Mutating a minibinder against RatA

The target is the ribosome association toxin RatA from a Gammaproteobacteria bacterium.

Target sequence: MIRLLGALAMLGLVSSTRAGEVEQLDVEHQDGIYNITMTFSVAAPLGAVRAVLTDYAHLSALNSAIVESQVLLARNDNSTRVRTRTKDCILFLCADITRIEDVTSDGAGGFQATIVPGLSDMKSGLARWRIQSRKEITRIAFDARMEPDFWIPPLIGPMLIKHRLRTHLKETAENVERLAAARH

Starting binder: LKFYFATKDEARELVEELAEDILDNDELYQKVLESAEEFAKKNNYSDDELEEAKKIFKEAVEEVRRR

Predicted complex (target, then binder):
């Protein structure tokens, strides 16, 4: 059986790009830990994509849950400490969540962000952005592990959180495409 | 970390995003309400706060159902 993406890829080849379209998005939950993978492509140079993803003072442009972001400490040795504040809801309960992350380069145009323990509303977290340019298309492979440091309703909470994560990740992919295209 | 109850607009947006999961599944709808009660008890929210939050959620669901 040809996968749905296979059929769209044939149409996409005729029309050149499916920029901002999510190629893969998986969100899994086990024992309070959320594992995310997402891949998408944008019709923009690697440098433009990287500039959008590392514009740490304006991360609210990536998705609507991010209400504030700022650089706390920047080093010439490849580490930047970033604070983000997010507001998001499950059911009629909303949370105002602060994350403090250390962002380091992977040496290949990508980067990773690690939750700073004790300073965040997360017990732990690691996110990796791998960026690869092929001709005029940049492919982004994102993976993350998140462990919230707050109580979540046991029966329906993980399901609703997975829905919220999917919504915001799709929003981010679309905004990366839009913002990267505008930069060049 | 701060928790707060959704505004009417926030609740409407949530219900619209989850419509397929909530609007045709009365069991899920009731489990949502039960989870809110458990959360309020666990965190010592007042009965008045809980009832206002439930009212806002129920009104958002009814608004989406009428479409």
């Amino acid at each position: 059986m040809i996968r749905l993406l296979g059929a769209l890829a044939m149409l996409g080849l005729v029309s050149s790009t499916r920029a901002g379209e999510v190629e893969q998005l998986d969100v899994e939950h086990q024992d309070g830990i959320y594992n995310i993978t997402m891949t998408f492509s944008v019709a923009a140079p690697l440098g433009a994509v990287r500039a959008v993803l590392t514009d740490y003072a304006h991360l609210s442009a990536l998705n609507s849950a991010i209400v504030e972001s700022q650089v706390l400490l920047a080093r010439n040795d490849n580490s930047t400490r970033v604070r983000t504040r997010t507001k998001d809801c499950i059911l009629f309960l909303c949370a105002d969540i602060t994350r403090i992350e250390d962002v380091t380069s992977d040496g290949a145009g990508g980067f990773q962000a690690t939750i700073v323990p004790g300073l965040s509303d997360m017990k732990s977290g690691l996110a990796r952005w791998r960026i690869q340019s092929r001709k005029e298309i940049t492919r982004i492979a994102f993976d993350a592990r998140m462990e919230p440091d707050f109580w979540i309703p046991p029966l329906i909470g993980p399901m609703l959180i997975k829905h919220r994560l999917r919504t915001h990740l799709k929003e981010t992919a679309e905004n990366v495409e839009r913002l990267a295209a505008a930069r060049h | 970390l701060k928790f707060y109850f959704a505004t009417k607009d926030e609740a409407r947006e949530l219900v619209e995003e989850l419509a397929e999961d909530i609007l045709d599944n009365d069991e899920l709808y009731q489990k949502v309400l039960e989870s809110a009660e458990e959360f309020a008890k666990k965190n010592n929210y007042s009965d008045d706060e809980l009832e206002e939050a439930k009212k806002i959620f129920k009104e958002a669901v009814e608004e989406v159902r009428r479409r």

All structures and binding effects here are model predictions, not experimental findings.

Candidate 1 makes the mutation K2H in the starting binder, which is the first template. The model says K2H weakens the interface. Binder K2 forms a backbone hydrogen bond with target D96, but the histidine variant cannot be placed reliably, so contacts cannot explain the loss. K2 stays.

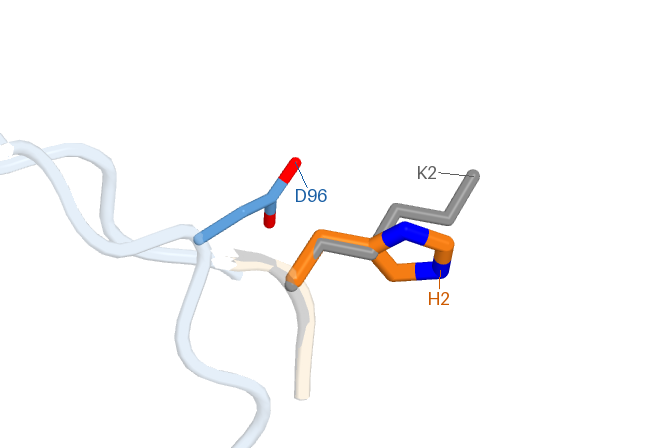
K2H beside target D96, with the old side chain in gray, the new one in orange and target residues in blue. These views use one predicted model apiece and draw its polar contacts as dashes; the text counts only contacts that most of the models share.

Candidate 2 combines Y4R and L18Y, which render the binder stickier in the prediction. Binder L18 touches only target H163; the larger tyrosine also reaches L91, L160 and R164 and hydrogen bonds to the L160 backbone. In the binder's strand, R4 keeps the backbone bond to target C94 but loses contact with A95. The tyrosine in helix 1 is the likelier contributor, though neither mutation is tested alone. Both enter the template.

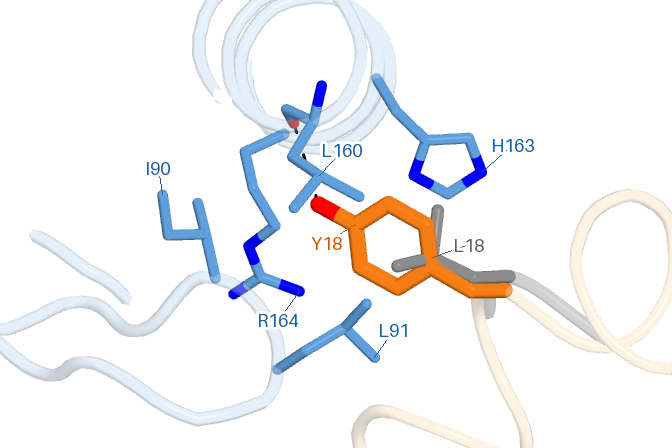
L18Y among target I90, L91, L160, H163 and R164.

Candidate 3 carries L14E and L28F. Relative to the template, the pair is predicted to favor complex formation. Binder E14 keeps leucine's contacts with target C89 and L91, adds I90, hydrogen bonds to the L91 backbone and forms a salt bridge with R164, which loses its bridge to binder E17. In helix 2, binder F28 covers target I156 as well as M159. Either the polar bonds or the broader hydrophobic contact could be responsible, and both mutations are kept.

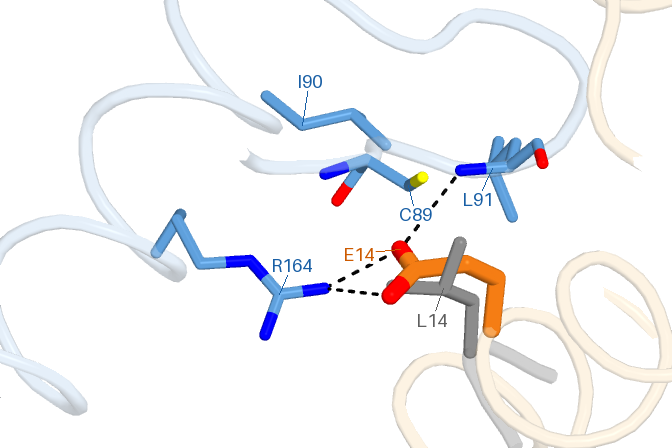
L14E with target C89, I90, L91 and R164.

Candidate 4 is A36M, in helix 2. What it does to predicted binding is improve it. Both side chains touch target F92, but the longer, flexible methionine probably fills the space beside the ring better. The gain comes despite lost contacts with target I156 and P153 elsewhere on this helix. M36 joins the template.

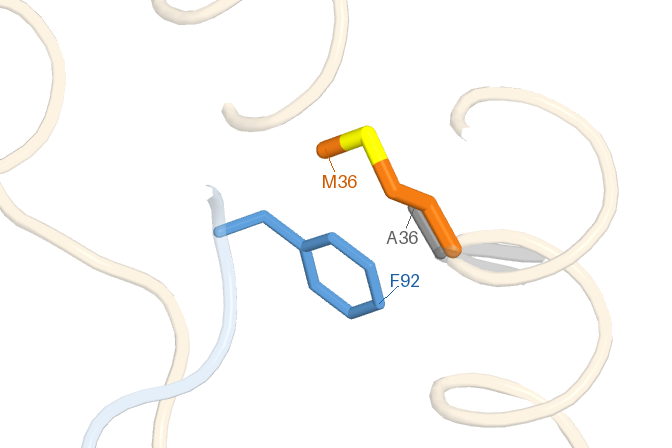
A36M next to target F92.

Candidate 5 brings together K2R, E10I and E14V. The model says they greatly weaken the interface. Binder R2 retains lysine's interactions and adds a hydrogen bond to the target D149 backbone, while binder I10 still meets target C89 and C94. Binder V14 gives up the bond to the target L91 backbone and no longer reaches R164. A short, branched residue may suit this helical position poorly, but its effect is not isolated. The template stands.

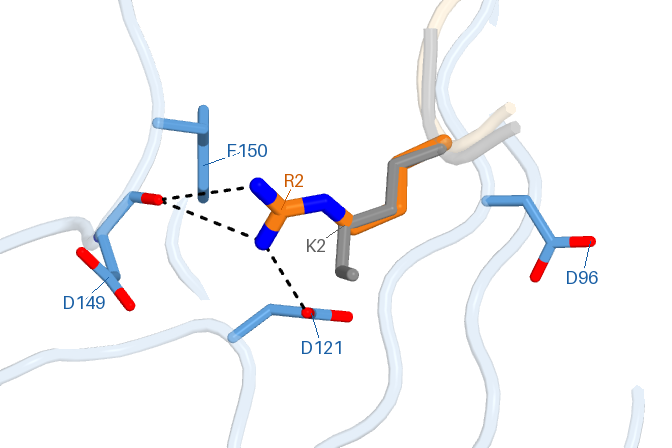
K2R with target D96, D121, D149 and F150.

Candidate 6 has E14M, V32T and K42I, which render the modelled binder stickier. Binder M14 also forfeits glutamate's polar bonds, yet lies against target C89, L91 and R164, and binder E17 regains its salt bridge to R164. Reach may therefore matter more than charge at position 14. Binder T32 still touches target L91 and F92, and binder I42 still touches target W151, which gains a hydrogen bond with binder E38. All three mutations carry forward, their separate shares unknown.

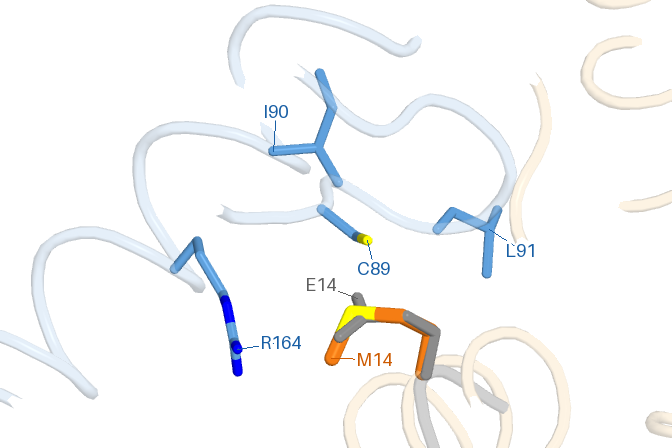
E14M with target C89, I90, L91 and R164.

Candidate 7 pairs A6W with F28L. Relative to the template, they seem to disfavor complex formation in the model. Binder F28 spans target L91, I156, M159 and L160, whereas leucine holds only I156 and M159. In the loop after the binder's strand, W6 keeps the backbone bond to target F92 and adds contact with L91, but binder K2 loses its backbone pairing with target D96. Thinner hydrophobic coverage and a crowded loop are both plausible causes. Neither mutation is kept.

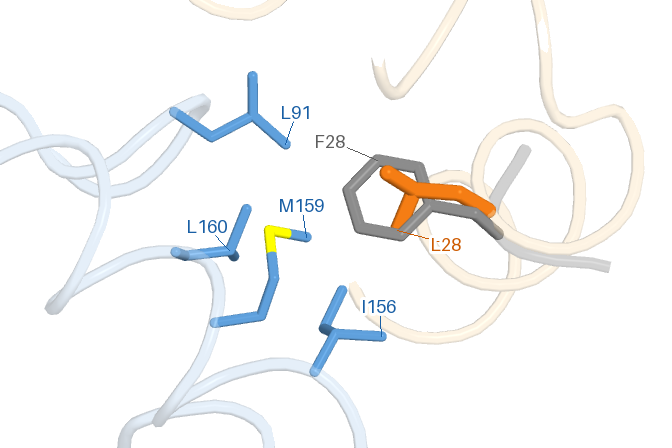
F28L among target L91, I156, M159 and L160.

Candidate 8 contains F5I and S35W. What this variant does to computed binding is reduce it sharply. Binder F5 rests against target F92, which isoleucine hardly reaches. Binder position 35 trades its own contact with target F92 for W151 and I156, keeping P153. Both mutations thus withdraw from F92, suggesting that enclosing this ring matters, although tryptophan's bulk could also hurt. The template is unchanged.

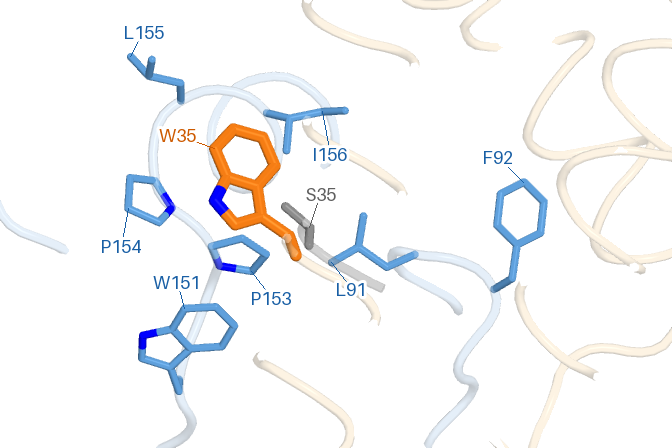
S35W with target F92, W151, P153, I156 and nearby residues.

Candidate 9 introduces F3D, V15I and F39W. The model says they weaken the interface severely. Binder F3 sits against target A95, I97 and F150, and aspartate retains only A95. Binder W39 keeps target L93 and W151 but loses F92, while binder position 15 only grazes target L91 either way. Putting a charge on a hydrophobic patch is a likely cost, though the mutations are not separated. All are dropped.

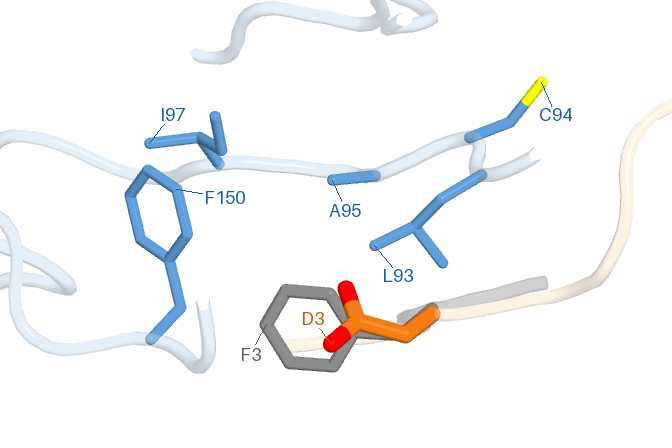
F3D with target L93, C94, A95, I97 and F150.

Candidate 10 makes F3L, A11S and E16A, which leave the binder about as sticky as before in the prediction. Binder L3 loses target I97 but holds A95 and F150, and binder positions 11 and 16 have no lasting target contact before or after. Position 3 apparently tolerates another sizable hydrophobic residue. With no clear gain, the template stays.

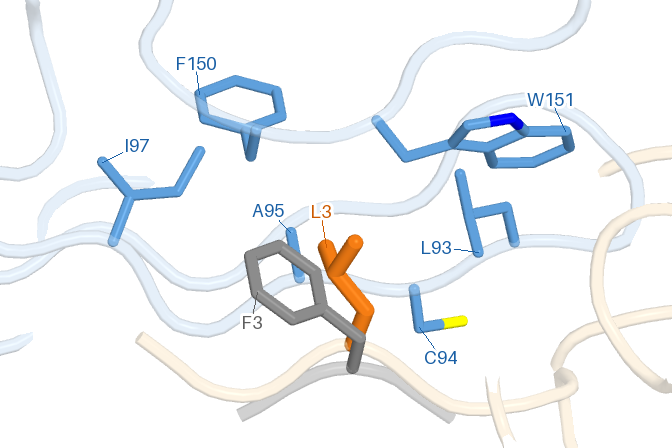
F3L with target L93, C94, A95, I97, F150 and W151.

Candidate 11 is A6V. Relative to the template, it is expected to disfavor complex formation. Valine preserves alanine's backbone bond and contact with target F92 and adds C89, L93 and C94. Meanwhile, binder K2 loses its salt bridge to target D121, binder F3 leaves target I97, and binder E10 leaves target C89. Extra bulk here may shift the neighboring strand, which would also fit the A6W candidate. A6 remains.

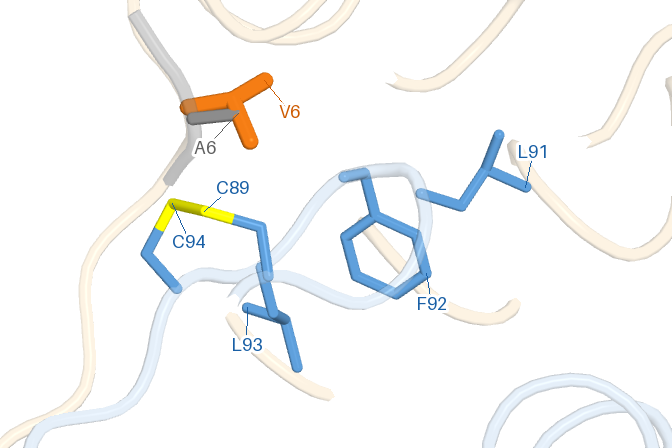
A6V among target C89, L91, F92, L93 and C94.

Candidate 12 is R4W. What it does to predicted binding is cut it substantially. Binder R4 pairs its backbone with target C94; tryptophan pairs with F92 instead and touches C89 and L91 through C94. The switch suggests that the binder's strand slips out of register, a cost the added contacts do not repay. R4 is retained.

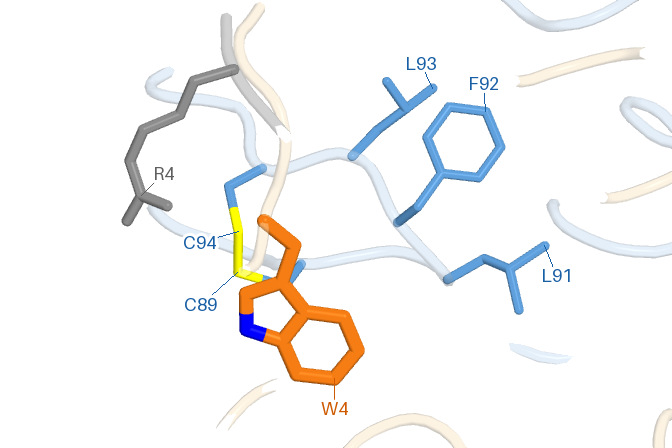
R4W, with the old binder laid onto the new pose, beside target C89, L91, F92, L93 and C94.

Candidate 13 combines F5I, I22Y and E38K. The model says they leave the interface far weaker. Binder I5 again only brushes target F92. Binder Y22 gives up isoleucine's contact with target L91, and binder K38 loses glutamate's hydrogen bond and contact with target W151. Any of these losses could contribute, and none of the mutations is adopted.

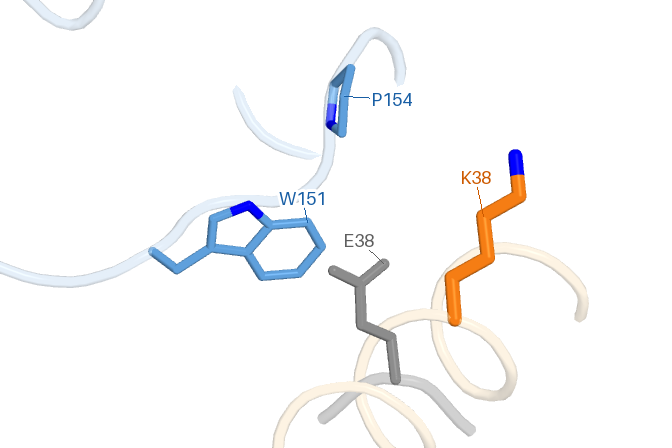
E38K near target W151 and P154.

Candidate 14 carries F3N and E10Y, which render the modelled binder much less sticky. Binder N3 loses target I97 and F150 and only skims C94 through D96, while binder Y10 touches target C89 as glutamate does. Together with the aspartate and leucine candidates, this points to a need for hydrophobicity at position 3, although it is never mutated alone. The template holds.

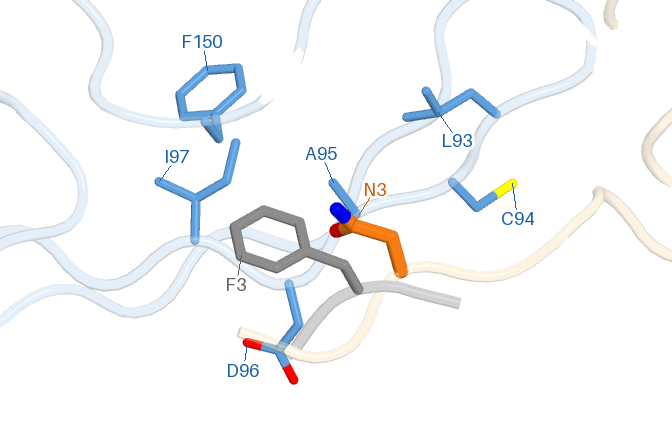
F3N with target L93 through I97 and F150.

Candidate 15 is K2L. Relative to the template, it is predicted to disfavor complex formation. Leucine keeps the backbone pairing with target D96 and touches D121, but loses lysine's additional hydrogen bond to D96 and its salt bridge with D121. A positive charge probably suits this acidic spot, though candidate 10 loses the same bridge without a net penalty. K2 is kept.

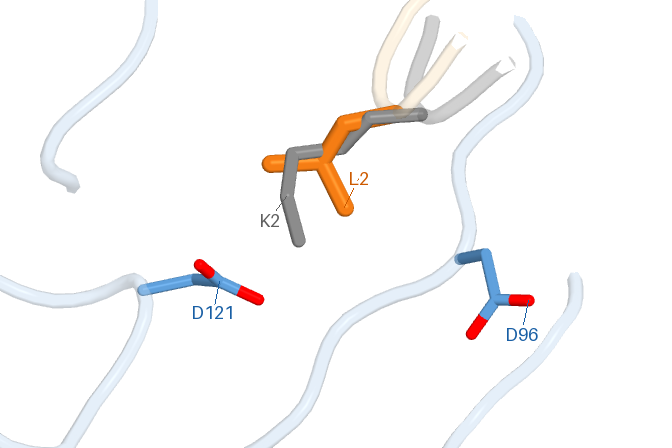
K2L beside target D96 and D121.

The best design is candidate 6, which differs from the start by Y4R, L14M, L18Y, L28F, V32T, A36M and K42I. Its predicted binding is far better than the starting binder's, and its interface is modelled with confidence.

Final binder: LKFRFATKDEAREMVEEYAEDILDNDEFYQKTLESMEEFAKINNYSDDELEEAKKIFKEAVEEVRRR

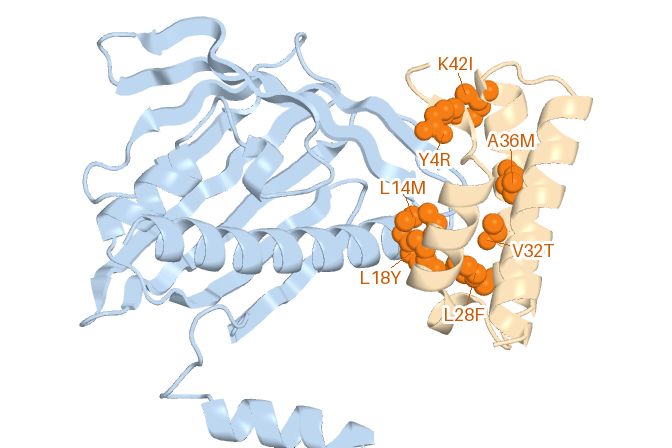
The final complex, with the target in pale blue, the binder in pale orange and side chains that differ from the start as orange spheres.

The predictions favor a binder whose backbone at positions 2, 4 and 6 pairs with target D96, C94 and F92. Along this stretch they prefer lysine at 2 near target D121, phenylalanine or leucine at 3 against target A95 and F150, and a small alanine at 6. Binder F5, M36 and F39 surround target F92 with large hydrophobic side chains, and M36 is the one gain shown in isolation. The aromatic binder residues Y18 and F28 link target L91 to the target helix bearing I156 through H163. A long residue at binder 14 reaches target R164, binder E17 supplies the opposing charge, and binder E38, F39 and I42 hold target W151.

The predictions disfavor histidine or leucine at binder position 2, tryptophan at 4 and added bulk at 6. On the less certain evidence of combined mutations, they also argue against polar residues at 3, smaller side chains at 5, 14 and 28, and changes that pull the binder's helices away from target L91, F92 or W151.